The site on the hydrogenase maturation factor HypA from Streptosporangiales poses a problem of mixed chemistry. A strand offers backbone hydrogen bonds and aliphatic side chains, a neighboring helix presents small residues, and acids and arginines border both. Every structure and outcome here is computed, so each verdict on binding is a prediction from a modeled interface, not a measurement.

Target sequence: MHEFGIAEAVLDAVERRAEGRRVERVRVRAGALLRITGPALEQAFSLVSPGTVAEGAAVDLTVVPVRLTCSSCGGDEETTDALAVCGGCGSTDVDLRGGDELVLESIQMEGATHVPGNSRRDRGDPAGPH

Starting 75-residue minibinder: SLQELRERALRATLPAALDAAPPSRPESFTITLRARPRRLADGSIEFTQTGELEEYDADGNRSVYRWRGRLRFPQ

The predicted pose of the binder on its target:
């Protein structure tokens, strides 16, 4: 169950940022190329979350389409189908853009009321491998 | 498969991105992860990993932390 590893990673992120606060809902966006389904992610999360601040939390998944451009017929489409095949002509000679991100979009904590996005102050981090 | 390798790369990216940010207690946050593959001349596959953590505190102040890394899998 490959969603299990993703669920564990998401839970770790949630716990580290909630710092003991109860988590009611976790919203995730996943690119179609990741082949993650909402039911499978929710099931995996329910298996790893007992005993944590996120136990019983709702898990919402939105699948983000991939943009496909076909080199054979020139077709241009968006699809949530991760088969990487042109829907117009069946060619596998396609270019894919997007659909490759995993986003922990938001966490609803018990009693939280803030609306994100009203001010901007960037703090740069050093680029670097580790 | 490439999909399996991408999943492994994304799973490694998440804790690395969090470790690059200072400890905090945000009211809300968003974490965006990507692992983009490239086949190298020797046949190995290298992922460029990116992570971005966007946070808002109780006063509505926004902070953004970015992390980049690379992860290589032999053929």
């Amino acid at each position: 169950m490959h969603e299990f590893g993703i669920a564990e990673a998401v839970l770790d992120a949630v716990e580290r940022r909630a710092e003991g606060r109860r988590v009611e809902r976790v919203r995730v966006r996943a690119g179609a190329l990741l082949r993650i389904t909402g039911p499978a992610l929710e099931q995996a999360f329910s298996l790893v979350s007992p005993g944590t601040v996120a136990e019983g939390a709702a898990v919402d998944l939105t699948v983000v389409p991939v943009r496909l451009t076909c080199s054979s017929c020139g077709g241009d489409e968006e699809t949530t189908d991760a088969l990487a095949v042109c829907g117009g002509c069946g060619s596998t000679d396609v270019d894919l853009r997007g659909g490759d991100e995993l986003v922990l979009e938001s966490i609803q904590m018990e009693g939280a009321t803030h609306v994100p996005g009203n001010s901007r102050r960037d703090r740069g981090d050093p680029a670097g491998p580790h | 498969s490439l999909q399996e390798l991408r999943e492994r790369a994304l799973r490694a990216t998440l804790p690395a991105a969090l470790d690059a940010a200072p400890p905090s207690r945000p009211e809300s946050f968003t974490i965006t992860l990507r692992a983009r593959p490239r086949r190298l001349a020797d046949g190995s596959i290298e992922f460029t990993q990116t992570g971005e953590l966007e946070e808002y505190d109780a006063d509505g102040n926004r902070s953004v932390y970015r992390w980049r890394g690379r992860l290589r899998f032999p053929q």

The binder's first helix lies along the target helix, and its first strand pairs with target L102 and L104. The loop between them passes target R17 and R21. Each design is made from, and compared with, the best so far, called the incumbent. All mutations are in the binder.

The first design combines E4D with T32R and ranks higher. Helix position 4 has no steady target contact with either acid, while strand position 32 rests on target V103 as either threonine or arginine. Elsewhere, binder P22 gains a backbone hydrogen bond to target R17, and binder R62 loses its salt bridge to target D122. Neither mutation can be credited alone, and both enter the incumbent.

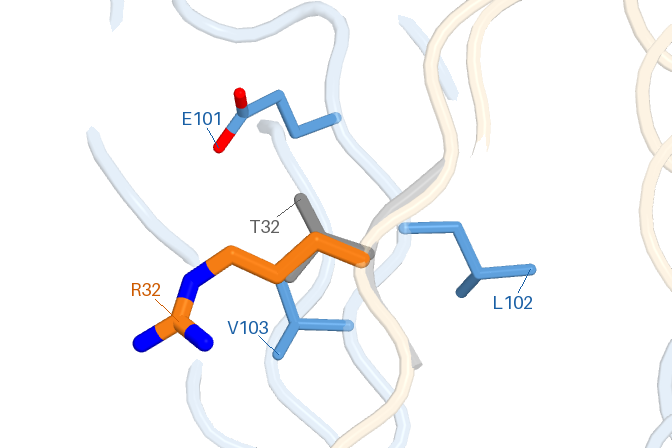
T32R beside target E101, L102 and V103, with the old side chain gray, the new one orange and target residues blue. The close-ups each come from a single predicted structure, whose polar contacts are dashed; the description keeps to bonds found in a majority of the models.

R11V with L33P ranks far lower. In the helix, V11 touches target I6 and A9, where arginine touched G5. In the strand, P33 still meets target L102 but loses the backbone hydrogen bond to it. Proline has no amide hydrogen to donate, so broken strand pairing is a likely cause, though R11V may contribute.

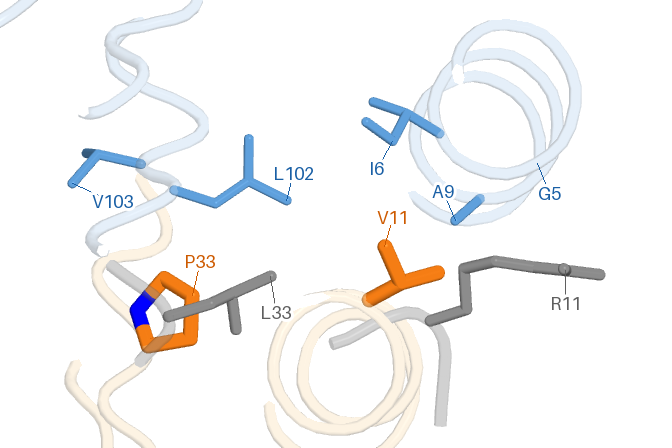
R11V and L33P with target G5, I6, A9 and L102.

Pairing R6V with L53K is computed to be strongly unfavorable. In the incumbent, R6 on the helix lies against target L34, and L53 on the second strand only grazes target R17. The mutant cannot be placed reliably on the target, so there are no new contacts to explain the result or divide the blame.

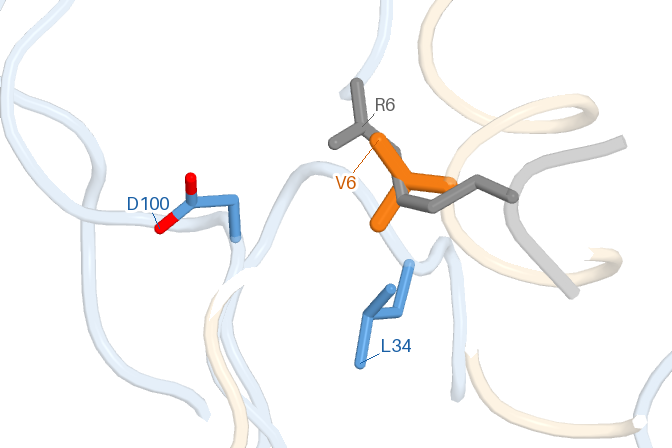
R6V near target L34 and D100.

R34N and A35K together also rank far lower. Binder R34, on the first strand, forms salt bridges with target D100 and E101, while its neighbor A35 just reaches D100. No dependable bound arrangement emerges for the mutant. Asparagine gives up a charge suited to these acids, and a lysine next door apparently does not make up for it.

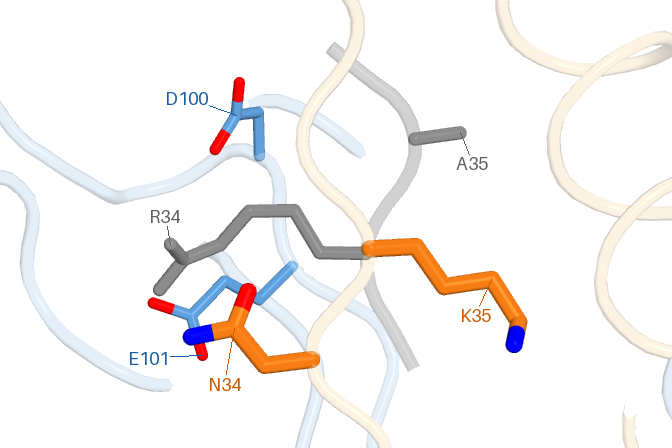
R34N and A35K beside target D100 and E101.

The design with L18A and D19N ranks lower. In the incumbent's helix, L18 spans target A13, R16 and R17, whereas alanine reaches only R16. Neutral N19 loses the salt bridge that aspartate makes with target R16. Reduced nonpolar coverage and lost charge pairing are both plausible costs.

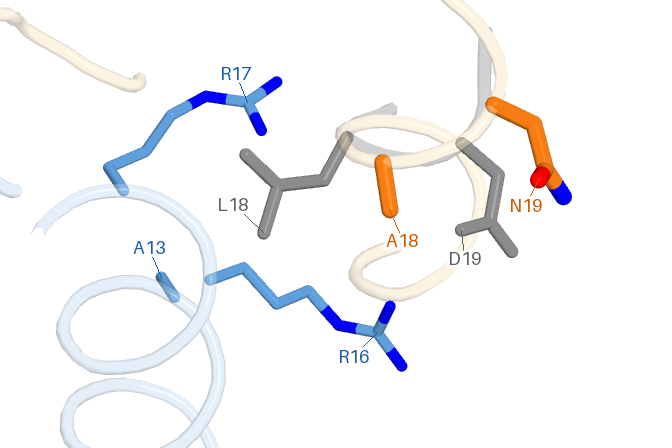
L18A and D19N with target A13, R16 and R17.

R6K plus R25D is computed to be strongly unfavorable. K6 keeps the contact with target L34, and in the loop D25 replaces a close approach of like charges with a salt bridge to target R21. That looks helpful locally, but the binder shifts, its L18 leaves target A13, and its P22 loses the hydrogen bond to target R17. A new salt bridge does not ensure a better interface, and either mutation could be responsible.

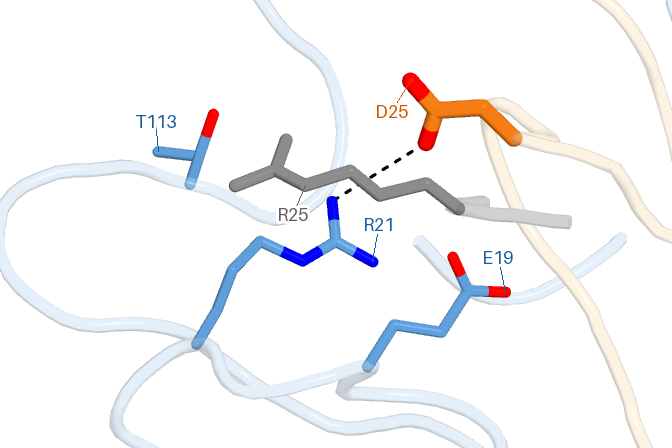
R25D near target E19, R21 and T113.

Q3W leaves the ranking about unchanged. Near the start of the helix, glutamine hydrogen bonds to the backbone of target L34, while tryptophan leans on target R35. Binder T30 also loses its hydrogen bond to the backbone of target E105. The new packing may roughly offset these losses, and the mutation is not kept.

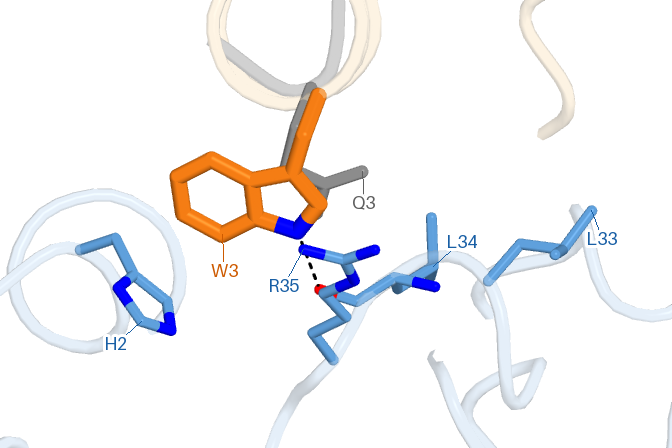
Q3W among target H2, L33, L34 and R35.

With L14R, the design ranks far lower. Leucine on the binder helix covers target A9 and A13. Arginine retains A9 but leaves A13 and forms a salt bridge with target D12, and the bond from binder P22 to target R17 disappears. The alanine patch probably needs a nonpolar partner, whose loss an ion pair does not repay.

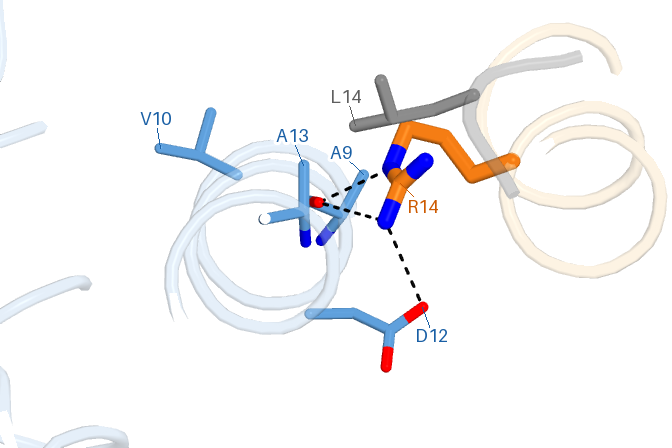
L14R facing target A9, V10, D12 and A13.

R32G is computed to be unfavorable. Arginine lies across target V103, but glycine hardly reaches it or L102. The design falls even though binder F29 gains a backbone hydrogen bond with target S106. Threonine and arginine both cover V103 and suit a strand better than flexible glycine, which may explain the drop.

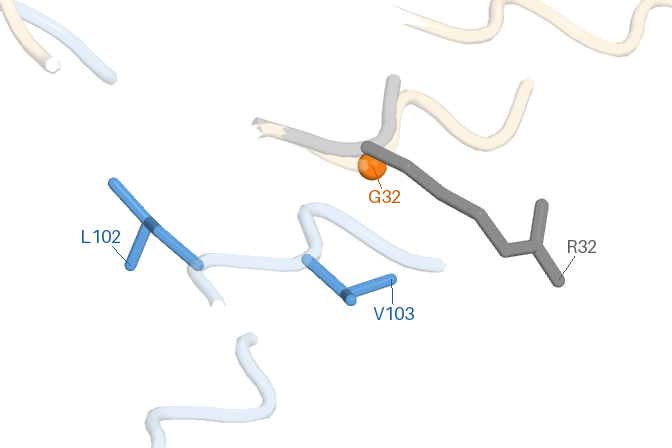
R32G opposite target L102 and V103.

The loop mutation P22W ranks far lower. Proline's backbone hydrogen bonds to target R17, whereas tryptophan finds no lasting contact. The binder shifts, losing the backbone bond from its P26 to target R21 and the packing of its L33 against target L102. Proline's rigidity may hold the loop in a shape that seats helix and strand together.

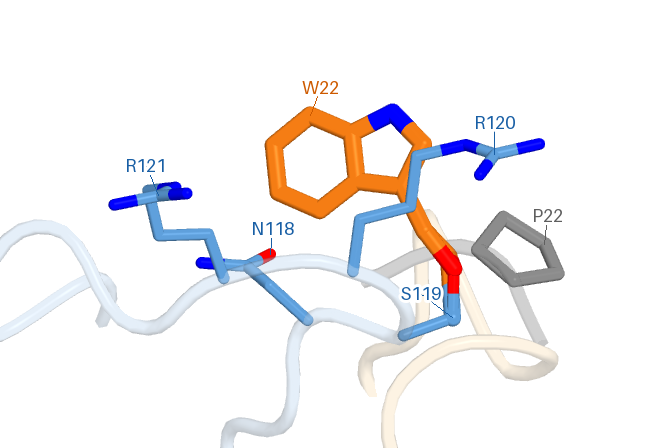
P22W, with the old binder laid onto the new pose, near target N118, S119, R120 and R121.

Combining I31V and L33K is computed to be strongly unfavorable. Binder I31 and L33 meet target L104 and L102, respectively, through both backbone hydrogen bonds and packing. The mutant's placement is too uncertain to read. Trimming one nonpolar side chain and charging the other plausibly undermines the strand pairing.

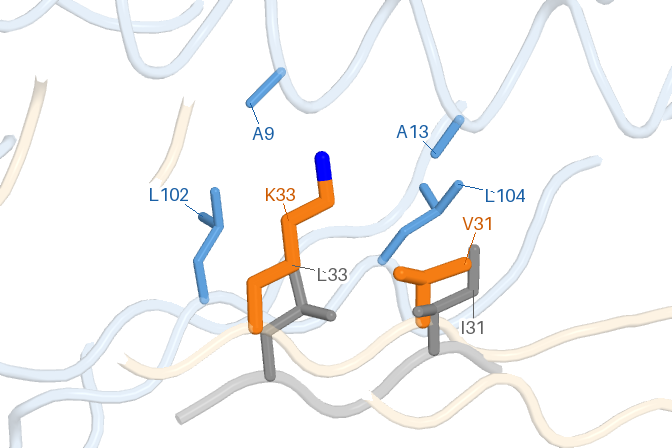
I31V and L33K with target A9, A13, L102 and L104.

A21E with R36K ranks lower. Binder A21 in the loop brushes target R17, and R36 in the strand forms a salt bridge with target D100, but neither replacement holds a steady contact. The salt bridge between binder D19 and target R16 also goes. Lysine preserves the charge but may lack arginine's reach, although its effect cannot be separated from that of A21E.

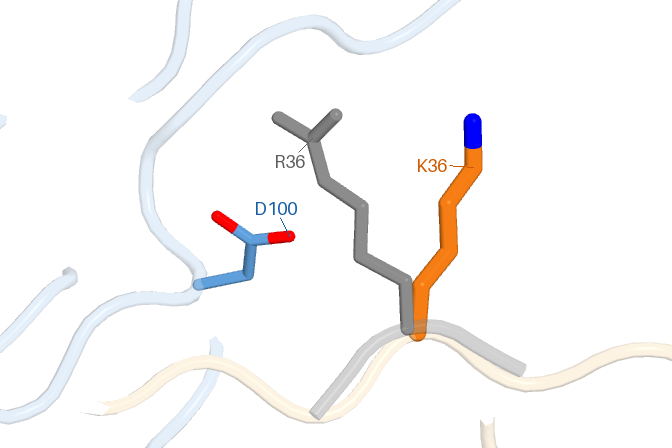
R36K beside target D100.

P15S ranks higher and joins the incumbent. Proline lightly touches target D12 and R16, and serine only skims R16. Binder R11 gains contact with target A9, while binder T30 and R34 lose polar links to target E105 and E101, respectively. These contacts do little to explain the gain. Removing a proline from within the helix may let it settle more comfortably.

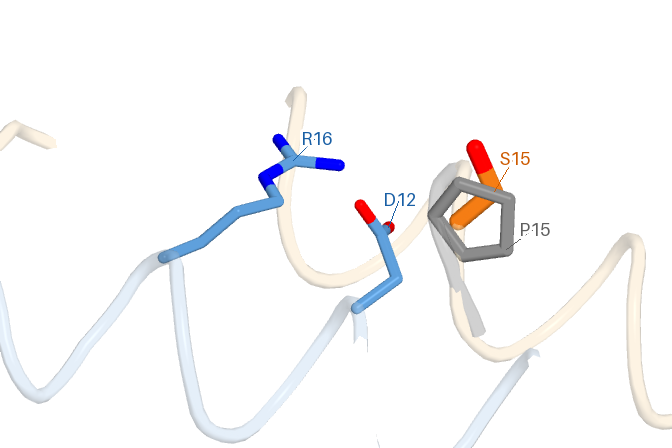
P15S near target D12 and R16.

Q3Y together with F29L is computed to be favorable, and both are carried forward. Each keeps its predecessor's partners: Y3 on the helix lies against target R35, and L29 on the strand against target R17 and I107. Binder E27 gains a salt bridge with target R21, and T30 recovers its hydrogen bond to target E105. The start of the strand may fit better, but the credit belongs to the pair.

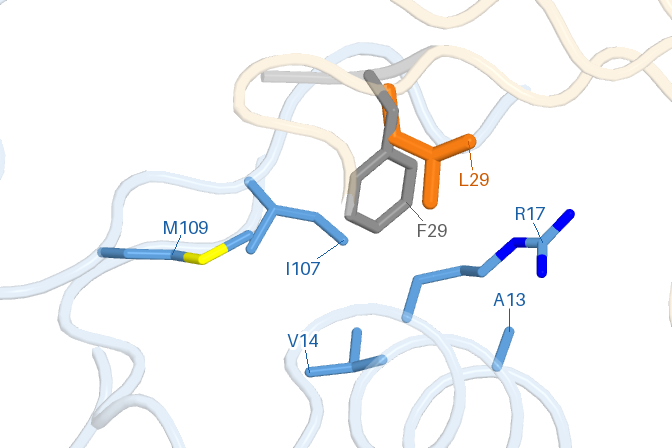
F29L among target A13, V14, R17, I107 and M109.

E7H and L10V rank about level with the incumbent and are not adopted. On the helix, H7 keeps glutamate's contacts with target H2 and I6, adds target L34 and I36, and hydrogen bonds to the L34 backbone. Position 10 moves from target L34 to L102, and binder R11 loses a salt bridge with target E8. This region seems to accept more than one packing arrangement.

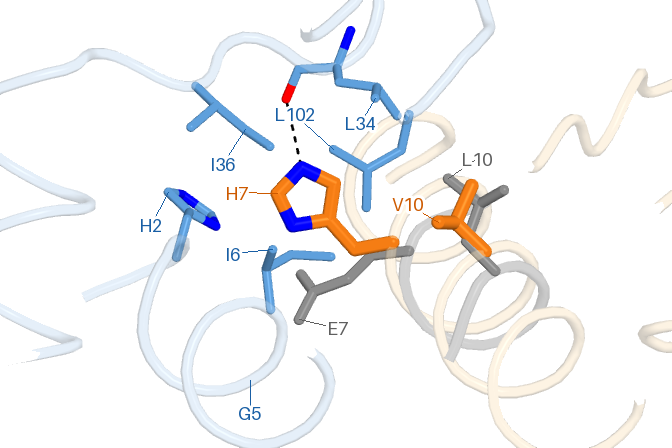
E7H and L10V with target H2, I6, L34, I36 and L102.

The design carrying L33R and R36H ranks far lower. It replaces the leucine paired with target L102 and the arginine bridging to target D100, and yields no trustworthy bound structure. Like the proline and lysine designs, it suggests that binder position 33 needs a nonpolar residue capable of strand pairing, though each of these designs includes a second mutation.

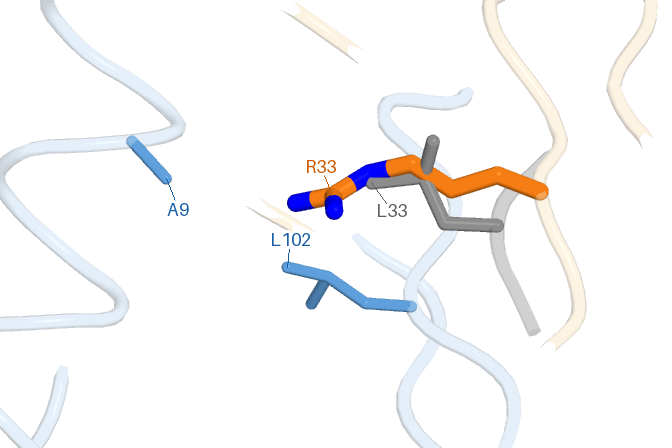
L33R near target A9 and L102.

On its own, R6V is computed to be strongly unfavorable. In this incumbent, R6 makes only glancing contact with target L33, L34 and D100, and valine just brushes L34. Such faint contacts do not explain so large a drop. Arginine may support the helix or complement the nearby acid, and since the design containing R6K also falls, charge alone may not suffice.

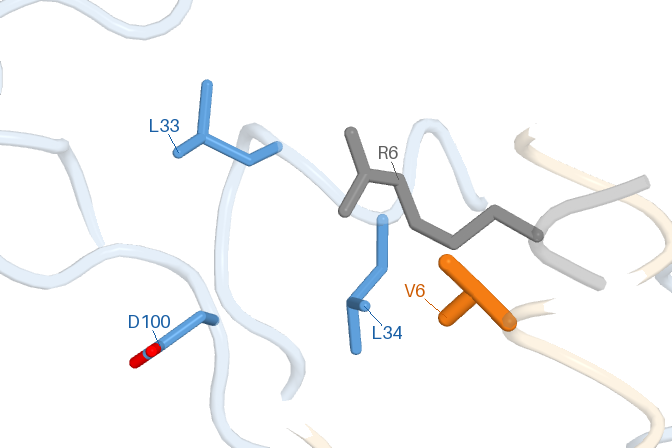
R6V with target L33, L34 and D100.

The best design overall carries Q3Y, E4D, P15S, F29L and T32R. It ranks far higher than the start, and its interface is predicted with confidence.

Final sequence: SLYDLRERALRATLSAALDAAPPSRPESLTIRLRARPRRLADGSIEFTQTGELEEYDADGNRSVYRWRGRLRFPQ

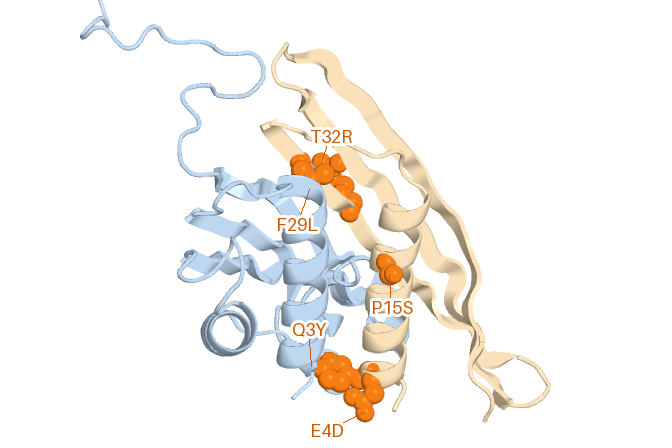
The whole final complex, with the target pale blue, the binder pale orange and side chains that differ from the start as orange spheres.

The predictions favor a binder whose strand pairs with target L104 and L102 through nonpolar I31 and L33, with a side chain at position 32 to cover target V103 and a hydrophobic residue at 29 against target R17 and I107. On the binder helix, they favor leucines at 14 and 18 over the target's alanine patch, serine over proline at 15, and arginine at 6 despite its sparse contacts. Around this core, the preferred designs match charges, setting binder D19, E55 and E27 against target R16, R17 and R21, and binder R34 and R36 against target E101 and D100.

Binder positions 3, 7 and 10 appear to allow some variation. The predictions argue against charge at 14, glycine at 32, valine at 6 and tryptophan in place of the loop's P22. On the less direct evidence of paired mutations, they also discourage charge or proline at 33, shrinking L18, and replacing the binder's D19, R34 or R36. An added salt bridge is not favored when it comes with a loss of nonpolar packing along the target helix.